# A nanobody against a CARD domain-containing protein

The starting design is a nanobody that sits against a largely helical surface of its target, a CARD domain-containing protein from Plectus sambesii.

Target sequence: MPLDETLKRSLDESRKDICADLNMNELVNQYLHDLLSPDEVSDIKDARGSDKTQMFFIAVKKNIRRIITFMIGLKETHHEDRFHYFCTKEFCDKLVSVLDKP

Starting nanobody: QVQLVESGGGLVQAGGSLRLSCAASGRTSSILLVGWFRQAPGKEREIVGAILFLGGTTYYADSVRGRVTISRDYAQNTVYLQMNSLKPEDTAVYYCAALALEPSPGSGVFEFTRYWGQGTQVTVSS

The two are predicted to dock like this:
Amino acid sequence: MPLDETLKRSLDESRKDICADLNMNELVNQYLHDLLSPDEVSDIKDARGSDKTQMFFIAVKKNIRRIITFMIGLKETHHEDRFHYFCTKEFCDKLVSVLDKP
Amino acid sequence: QVQLVESGGGLVQAGGSLRLSCAASGRTSSILLVGWFRQAPGKEREIVGAILFLGGTTYYADSVRGRVTISRDYAQNTVYLQMNSLKPEDTAVYYCAALALEPSPGSGVFEFTRYWGQGTQVTVSS
Repeated sequence: MPLDETLKRSLDESRKDICADLNMNELVNQYLHDLLSPDEVSDIKDARGSDKTQMFFIAVKKNIRRIITFMIGLKETHHEDRFHYFCTKEFCDKLVSVLDKP
Repeated sequence: QVQLVESGGGLVQAGGSLRLSCAASGRTSSILLVGWFRQAPGKEREIVGAILFLGGTTYYADSVRGRVTISRDYAQNTVYLQMNSLKPEDTAVYYCAALALEPSPGSGVFEFTRYWGQGTQVTVSS
């Protein structure tokens, strides 16, 4: 399910700060591998520099489950300082829909 | 594993107020969202509202908007439901629920897990 425009814009504005100093191959391998397509995994791992950051972030933003899994990876790698970039009304509403399902 | 314990239910007169508490213990670091639900006799369980466990953004169902407030004490891993201007129609068992993201034991893939408290009875007399 694609993200709402407001959440997507907010995350795009903060991509550099969110992704600063991350080991993206580690996050892919340990947390995101089973959520990403084989092509996405290969493309991210082969990319370098800012292209890697952009490919990683585009892949993570594709749906709410990927975003949440990324946040768990951030937490497990001690980057909880980035969490405030995700705490929007739109994000809350999407999690409510998951909790409130039959 | 996460355990949730509700408290603060009881009997209150119409127009009164009540504050419910939901204390979380265990692997609370995996919690994303805490919600309050209620189920009246003969009715389906319905969401009352929710709060992001980190960050504090809230959601409220239309049926209670303006009468309830959800807050958290992050240091104590506790979420509160403040209910004001109570009506007999608010009589229900109130449940606390948590949405967590945890690795599946069999596959290791992270999946959503829902945890529920045992519920606390709220009775509003006319």

Numbering runs sequentially along each chain, not by an antibody scheme. In CDR1, Leu32 and Leu33 together cover target Ile68, Leu95, Val96 and Leu99. In CDR2, Leu52 and Leu54 meet target Phe83, Cys87, Phe91 and Cys92. CDR3 stretches from target Arg65 to the target's C-terminal tail, while framework Phe37 rests on target Leu99 and Asp100. Both chains have a Leu99.

No experiments stand behind these structures or outcomes; all are predictions. Each trial makes swaps in the parent sequence, the best nanobody so far.

## The CDR loops and the target's C-terminal region

Trial 1. Is the variant with Ser30→Glu and Gly55→Val predicted to be the better binder?

Result: No, it is predicted to be worse, and the parent stays. Binder Ser30 has no stable contact, and Gly55 only grazes target Cys87. The variant cannot be placed reliably, so contacts do not explain the loss.

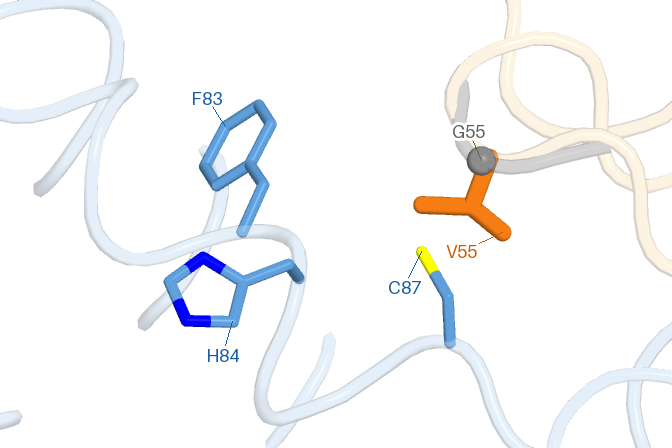
Gly55→Val overlaid on the parent's pose near target Phe83, His84 and Cys87, with old in gray, new in orange and target residues in blue. Only one of the repeated predictions is pictured each time, with dashes for its possible hydrogen bonds; the text follows the consensus of the predictions, so the two can differ.

Trial 2. What is the verdict on Leu99→Ile with Arg114→Ile: tighter, looser or the same?

Result: Tighter, by prediction, and this becomes the parent sequence. Binder Ile99 keeps the leucine's contacts with target Leu95, Val98 and Leu99. Binder Ile114 still touches target Leu99 but gives up arginine's hydrogen bonds to the backbone of target Leu99, Lys101 and Pro102. Those bonds appear dispensable here, though the contacts offer no clear reason for the gain.

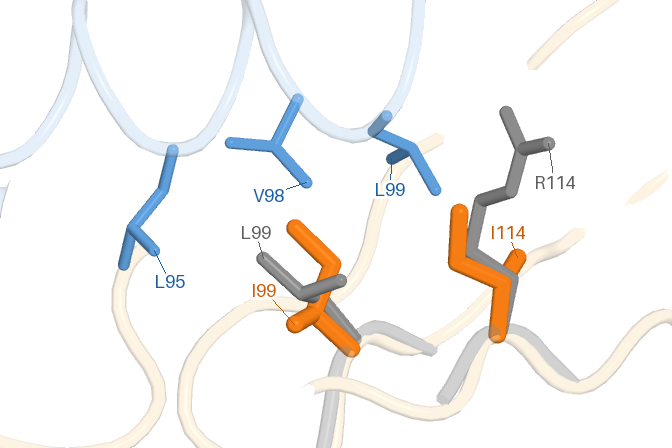
Arg114→Ile and Leu99→Ile in the new pose, beside target Leu95, Val98 and Leu99.

Trial 3. Should Leu32→Tyr, Leu52→Phe and Ala97→Lys together be considered a downgrade?

Result: Yes, a large predicted downgrade, and the swaps are dropped. In the parent, Leu32 touches target Ile68 and Leu95; binder Leu52 meets target Cys87, Phe91 and Cys92; and binder Ala97 meets target Leu99. The variant has no dependable pose. Larger rings or a charge may fit poorly on these nonpolar surfaces.

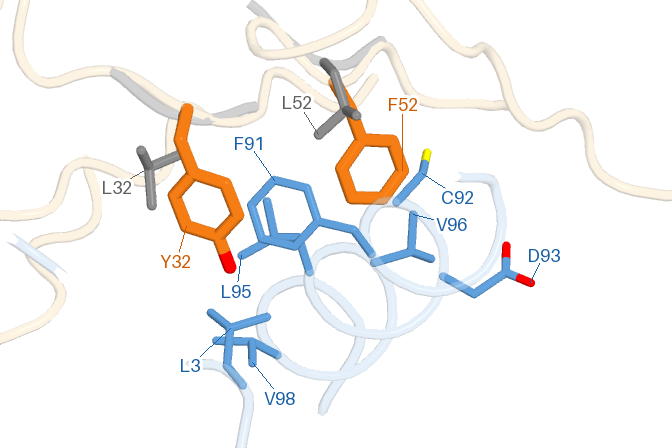
Leu52→Phe and Leu32→Tyr overlaid on the parent's pose near target Phe91, Cys92 and Leu95.

Trial 4. How does the variant with Gly35→Phe, Tyr59→Leu and Phe110→Glu fare against the target?

Result: It is predicted to fare far worse, so the parent stands. The nanobody docks differently, with its residue 59 moving from target Val96 to Phe83 and Cys87. Binder Phe35 meets target Cys92 and Leu95, and binder Glu110 replaces packing on target Arg65 with a backbone hydrogen bond. A ring where glycine brushed target Leu99 may force the rearrangement.

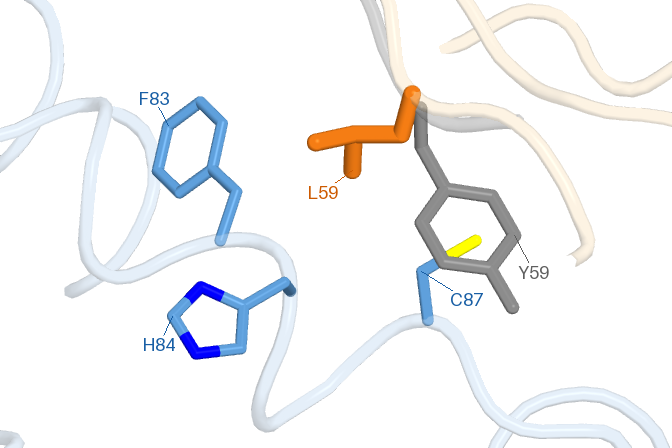
Tyr59→Leu in the new pose, beside target Phe83, His84 and Cys87.

## The nonpolar helical face and the adjoining tail

Trial 5. Do Leu54→Phe, Leu101→Phe and Ile114→Arg cost anything in binding?

Result: No, predicted binding improves, and all three are carried forward. Binder Phe54 keeps target Met71 and Phe83 and trades Lys75 for Cys87 and Phe91. Binder residue 101 moves from target Ile64 and Arg65 to Arg65, Ile68 and Ile72. The restored Arg114 hydrogen-bonds to the backbone of target Leu99 and Lys101. The rings plausibly cover nonpolar surface better than leucines, but no swap can be credited alone.

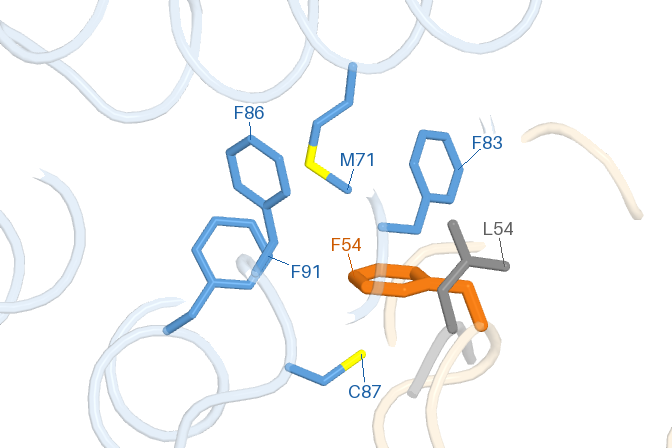
Leu54→Phe in the new pose, among target Met71, Phe83, Cys87 and Phe91.

Trial 6. Do Ser29→Gly, Leu33→Asp and Leu52→Met make a better predicted binder?

Result: No, a far worse one, with no trustworthy modelled pose; the parent is kept. Binder Leu33 lies on target Leu95, Val96 and Leu99, where aspartate would have to shed water without a compensating charge. That is a likely cause, although the other swaps may contribute.

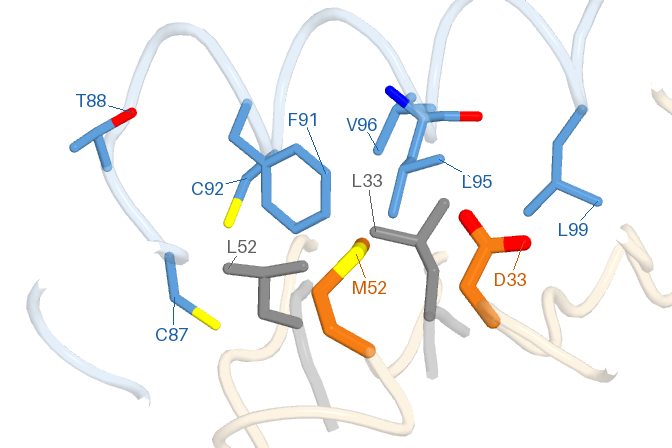
Leu52→Met and Leu33→Asp near target Phe91, Cys92, Leu95 and Val96.

Trial 7. With Leu52→Val and Arg114→Phe, is binding tighter, looser or the same?

Result: Far looser in the prediction, and neither swap is kept. The variant's placement is uncertain. Valine may fall short of target Cys87 and Phe91, and phenylalanine cannot make arginine's hydrogen bonds. Since binder Ile114 managed without those bonds, their loss is unlikely to be the whole explanation.

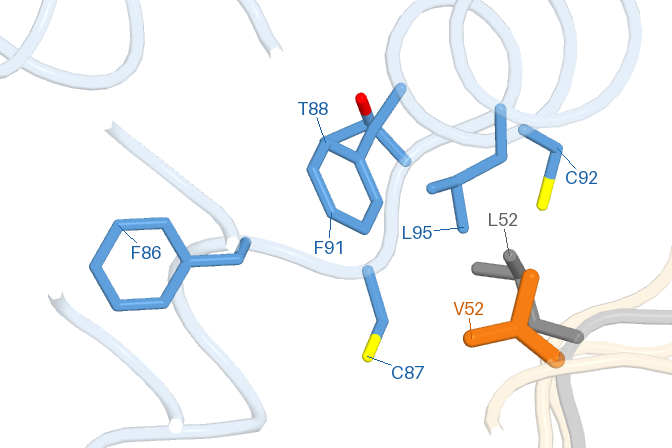
Leu52→Val near target Cys87, Phe91 and Cys92.

Trial 8. Is Thr58→Leu with Arg114→Glu a downgrade from the parent sequence?

Result: Yes, a predicted downgrade, so the parent remains. Binder residue 58 only skims target Cys92 either way. Binder Glu114 keeps touching target Leu99 but loses target Lys101 and the backbone hydrogen bonds. A carboxylate cannot donate to backbone carbonyls and may be repelled by them.

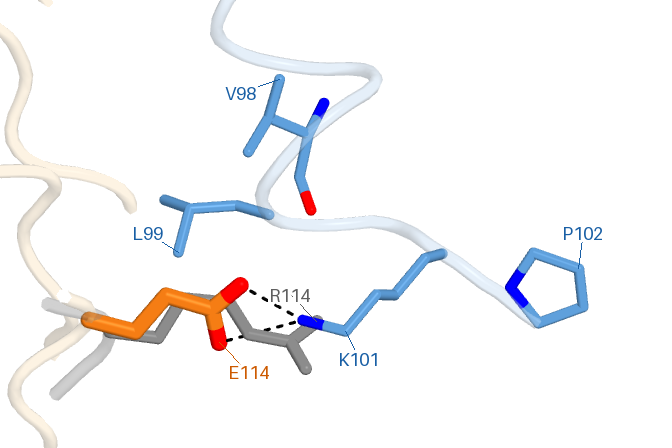
Arg114→Glu beside target Val98, Leu99, Lys101 and Pro102.

Trial 9. How does Leu33→Val with Leu52→Gln compare with the parent sequence?

Result: It is predicted to fare far worse and is set aside. The shorter binder Val33 loses target Val96. Binder Gln52 leaves target Cys87 and Phe91, touching Cys92 and Leu95, and binder Thr57 loses its hydrogen bond to target Cys87. Shorter reach and added polarity probably both weaken the packing.

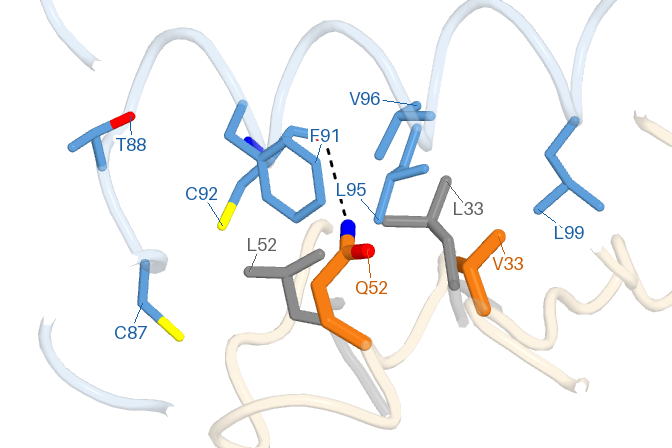
Leu52→Gln and Leu33→Val near target Cys87, Cys92, Leu95 and Val96.

## Around target Ile72 and Lys75

Trial 10. Is there a binding cost to Ser29→Gly, Gly35→Val and Phe101→Gly?

Result: Yes, a large predicted cost, and the parent is unchanged. Binder Phe101 covers target Arg65, Ile68 and Ile72, whereas glycine scarcely reaches Ile72. The nanobody shifts: its Val35 presses on target Leu99, and its Leu33 loses target Val96 and Leu99. New contacts, including a backbone hydrogen bond from binder Gly29 to target Lys75, apparently fail to compensate.

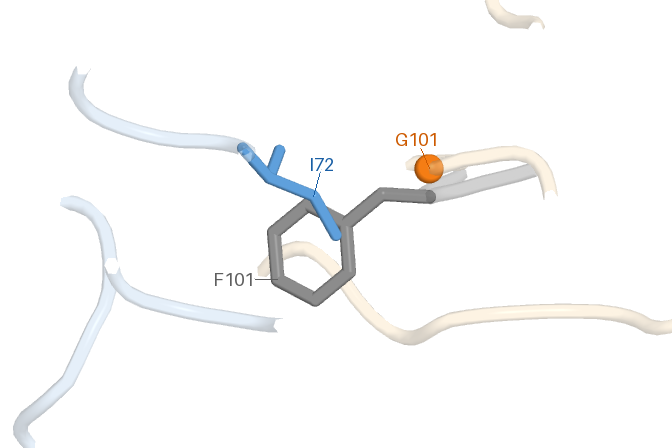
Phe101→Gly in the new pose, beside target Ile72.

Trial 11. Is the variant with Leu52→Pro, Phe101→Trp and Glu111→Gln predicted to bind better?

Result: No, it is predicted to be comparable, and the parent stays. Binder Pro52 retains only target Cys92, and binder Gln111 loses glutamate's salt bridge to target Arg65. Binder Trp101 keeps the old ring's contacts and adds a hydrogen bond to target Thr69. Gains and losses may cancel, and leucine at binder position 52 is evidently not essential in every setting.

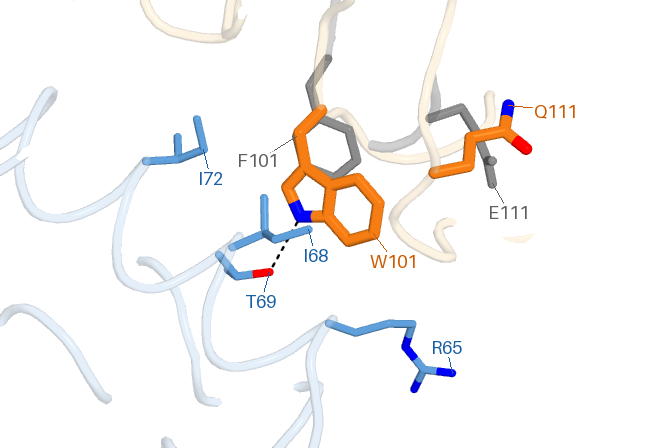
Phe101→Trp and Glu111→Gln beside target Arg65, Ile68, Thr69 and Ile72.

Trial 12. What is the verdict on Ser29→Trp, Leu33→Gln and Ala98→Val: tighter, looser or unchanged?

Result: Much looser, as computed, and the swaps are discarded. No reliable pose emerges. In the parent, Ser29 and Ala98 hardly touch the target, while Leu33 rests on nonpolar side chains. A polar glutamine there is a reasonable suspect, as is added bulk at the other positions.

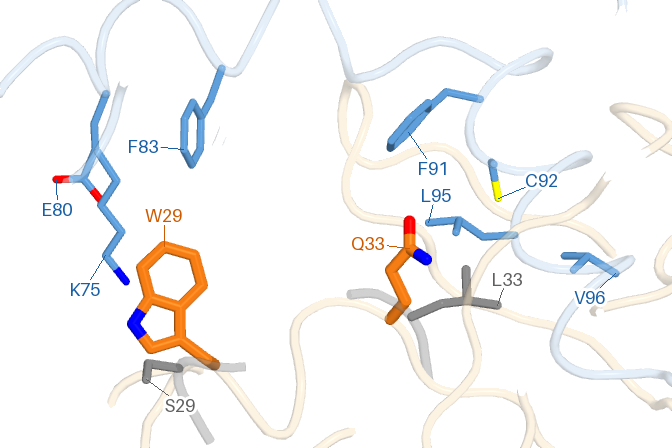
Leu33→Gln and Ser29→Trp overlaid on the parent's pose near target Lys75, Leu95 and Val96.

## Across target Ile68, Phe91 and Leu95

Trial 13. Should Leu32→Val, Thr58→Asn and Arg114→Asn count as a downgrade?

Result: Yes, a steep predicted one, so the parent holds. Binder Val32 keeps target Ile68 but loses Leu95, and binder Asn58 gives up a marginal contact with target Cys92. Binder Asn114 hydrogen-bonds to the backbone of target Val98 instead of Leu99 and Lys101. Shorter side chains at binder positions 32 and 114 may span the site less well.

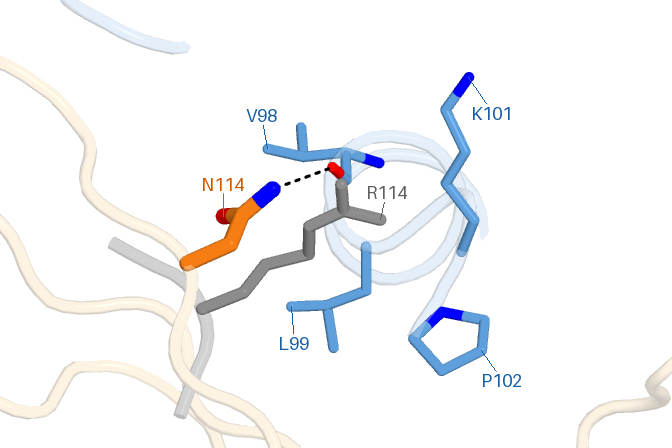
Arg114→Asn beside target Val98, Leu99, Lys101 and Pro102.

Trial 14. How does the nanobody fare with Ser29→Thr, Leu52→Ala and Phe54→Ile?

Result: Far worse, by prediction, and nothing is carried forward. The parent's Leu52 and Phe54 both cover target Cys87 and Phe91. Shrinking both may leave that patch exposed, but the variant's pose is too uncertain to confirm it.

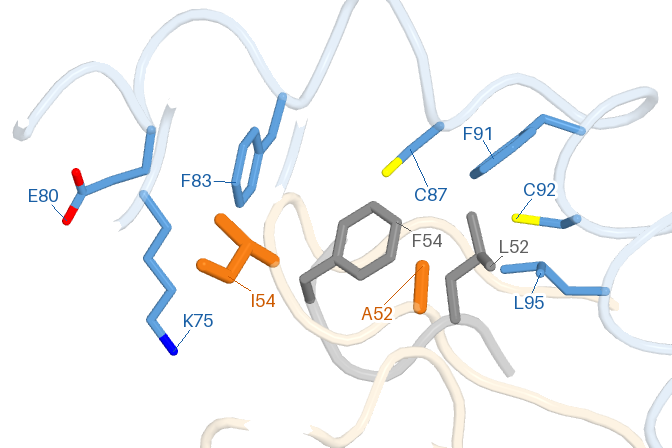
Phe54→Ile and Leu52→Ala near target Phe83, Cys87, Phe91 and Cys92.

Trial 15. Do Leu32→Tyr and Gly35→Tyr cost any binding?

Result: Yes, much predicted binding is lost, and the parent is retained. No convincing pose is found. Tyrosine at binder position 32 may crowd target Ile68 and Leu95, while a ring replacing binder Gly35 may collide with target Leu99, echoing trials 3 and 4.

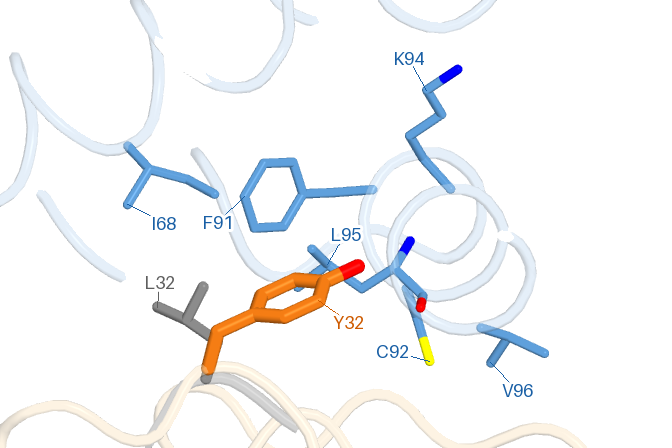
Leu32→Tyr overlaid on the parent's pose near target Ile68, Phe91 and Leu95.

Trial 16. Is the variant with Ile99→Leu, Phe101→Trp and Phe112→Val predicted to be the better binder?

Result: Yes, it is predicted to be better, and it replaces the parent. Binder Leu99 adds target Leu95 to its contacts with target Val98 and Leu99, although binder Leu32 loses that same partner. Binder Trp101 retains only target Ile72, and binder Val112 only target Ile68. With contacts mostly lost, the gain is not readily explained.

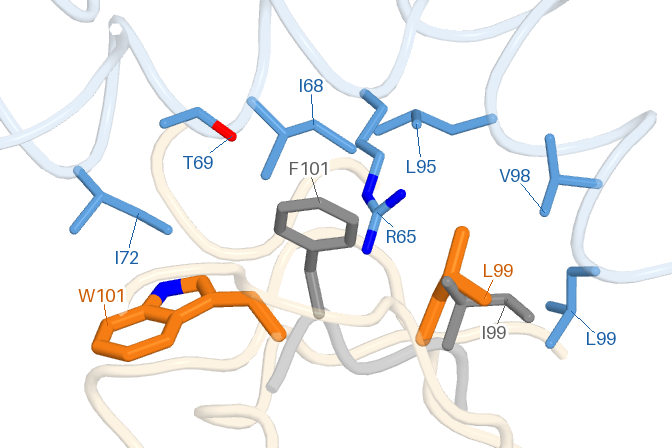
Ile99→Leu and Phe101→Trp near target Ile68, Ile72, Leu95 and Val98.

## The interface as a whole

The best design comes from trial 16 and is predicted to bind far better than the start. Its net swaps are Leu54→Phe, Leu101→Trp and Phe112→Val, since binder positions 99 and 114 return to their original residues. Its interface is modelled with confidence.

Final nanobody: QVQLVESGGGLVQAGGSLRLSCAASGRTSSILLVGWFRQAPGKEREIVGAILFFGGTTYYADSVRGRVTISRDYAQNTVYLQMNSLKPEDTAVYYCAALAWEPSPGSGVFEVTRYWGQGTQVTVSS

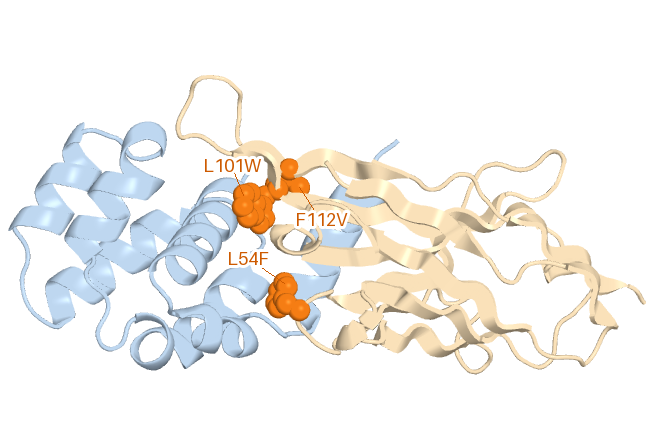
The final complex, with the target pale blue, the binder pale orange and side chains that differ from the start as orange spheres.

The predictions favor a fitted nonpolar core over target Leu95, Val96, Val98 and Leu99, supplied by binder Leu33 and by leucine or isoleucine at binder position 99, with binder Leu32 covering target Ile68. Nearby, they favor keeping binder Gly35 and Ala97 small.

On either side they favor aromatic rings: binder Phe54 against target Met71, Phe83, Cys87 and Phe91, and phenylalanine or tryptophan at binder position 101 against target Ile72. Leucine is the safest choice at binder position 52, although proline is tolerated in one combination. Binder Arg114 suits the backbone of the target's tail, though isoleucine there also appears in an improved design.

The predictions argue against polar or shorter residues at binder position 33, tyrosine at 32, bulk at 35, glycine at 101 and a negative charge at 114. Because every trial combines swaps, each of these preferences is an inference from the pattern.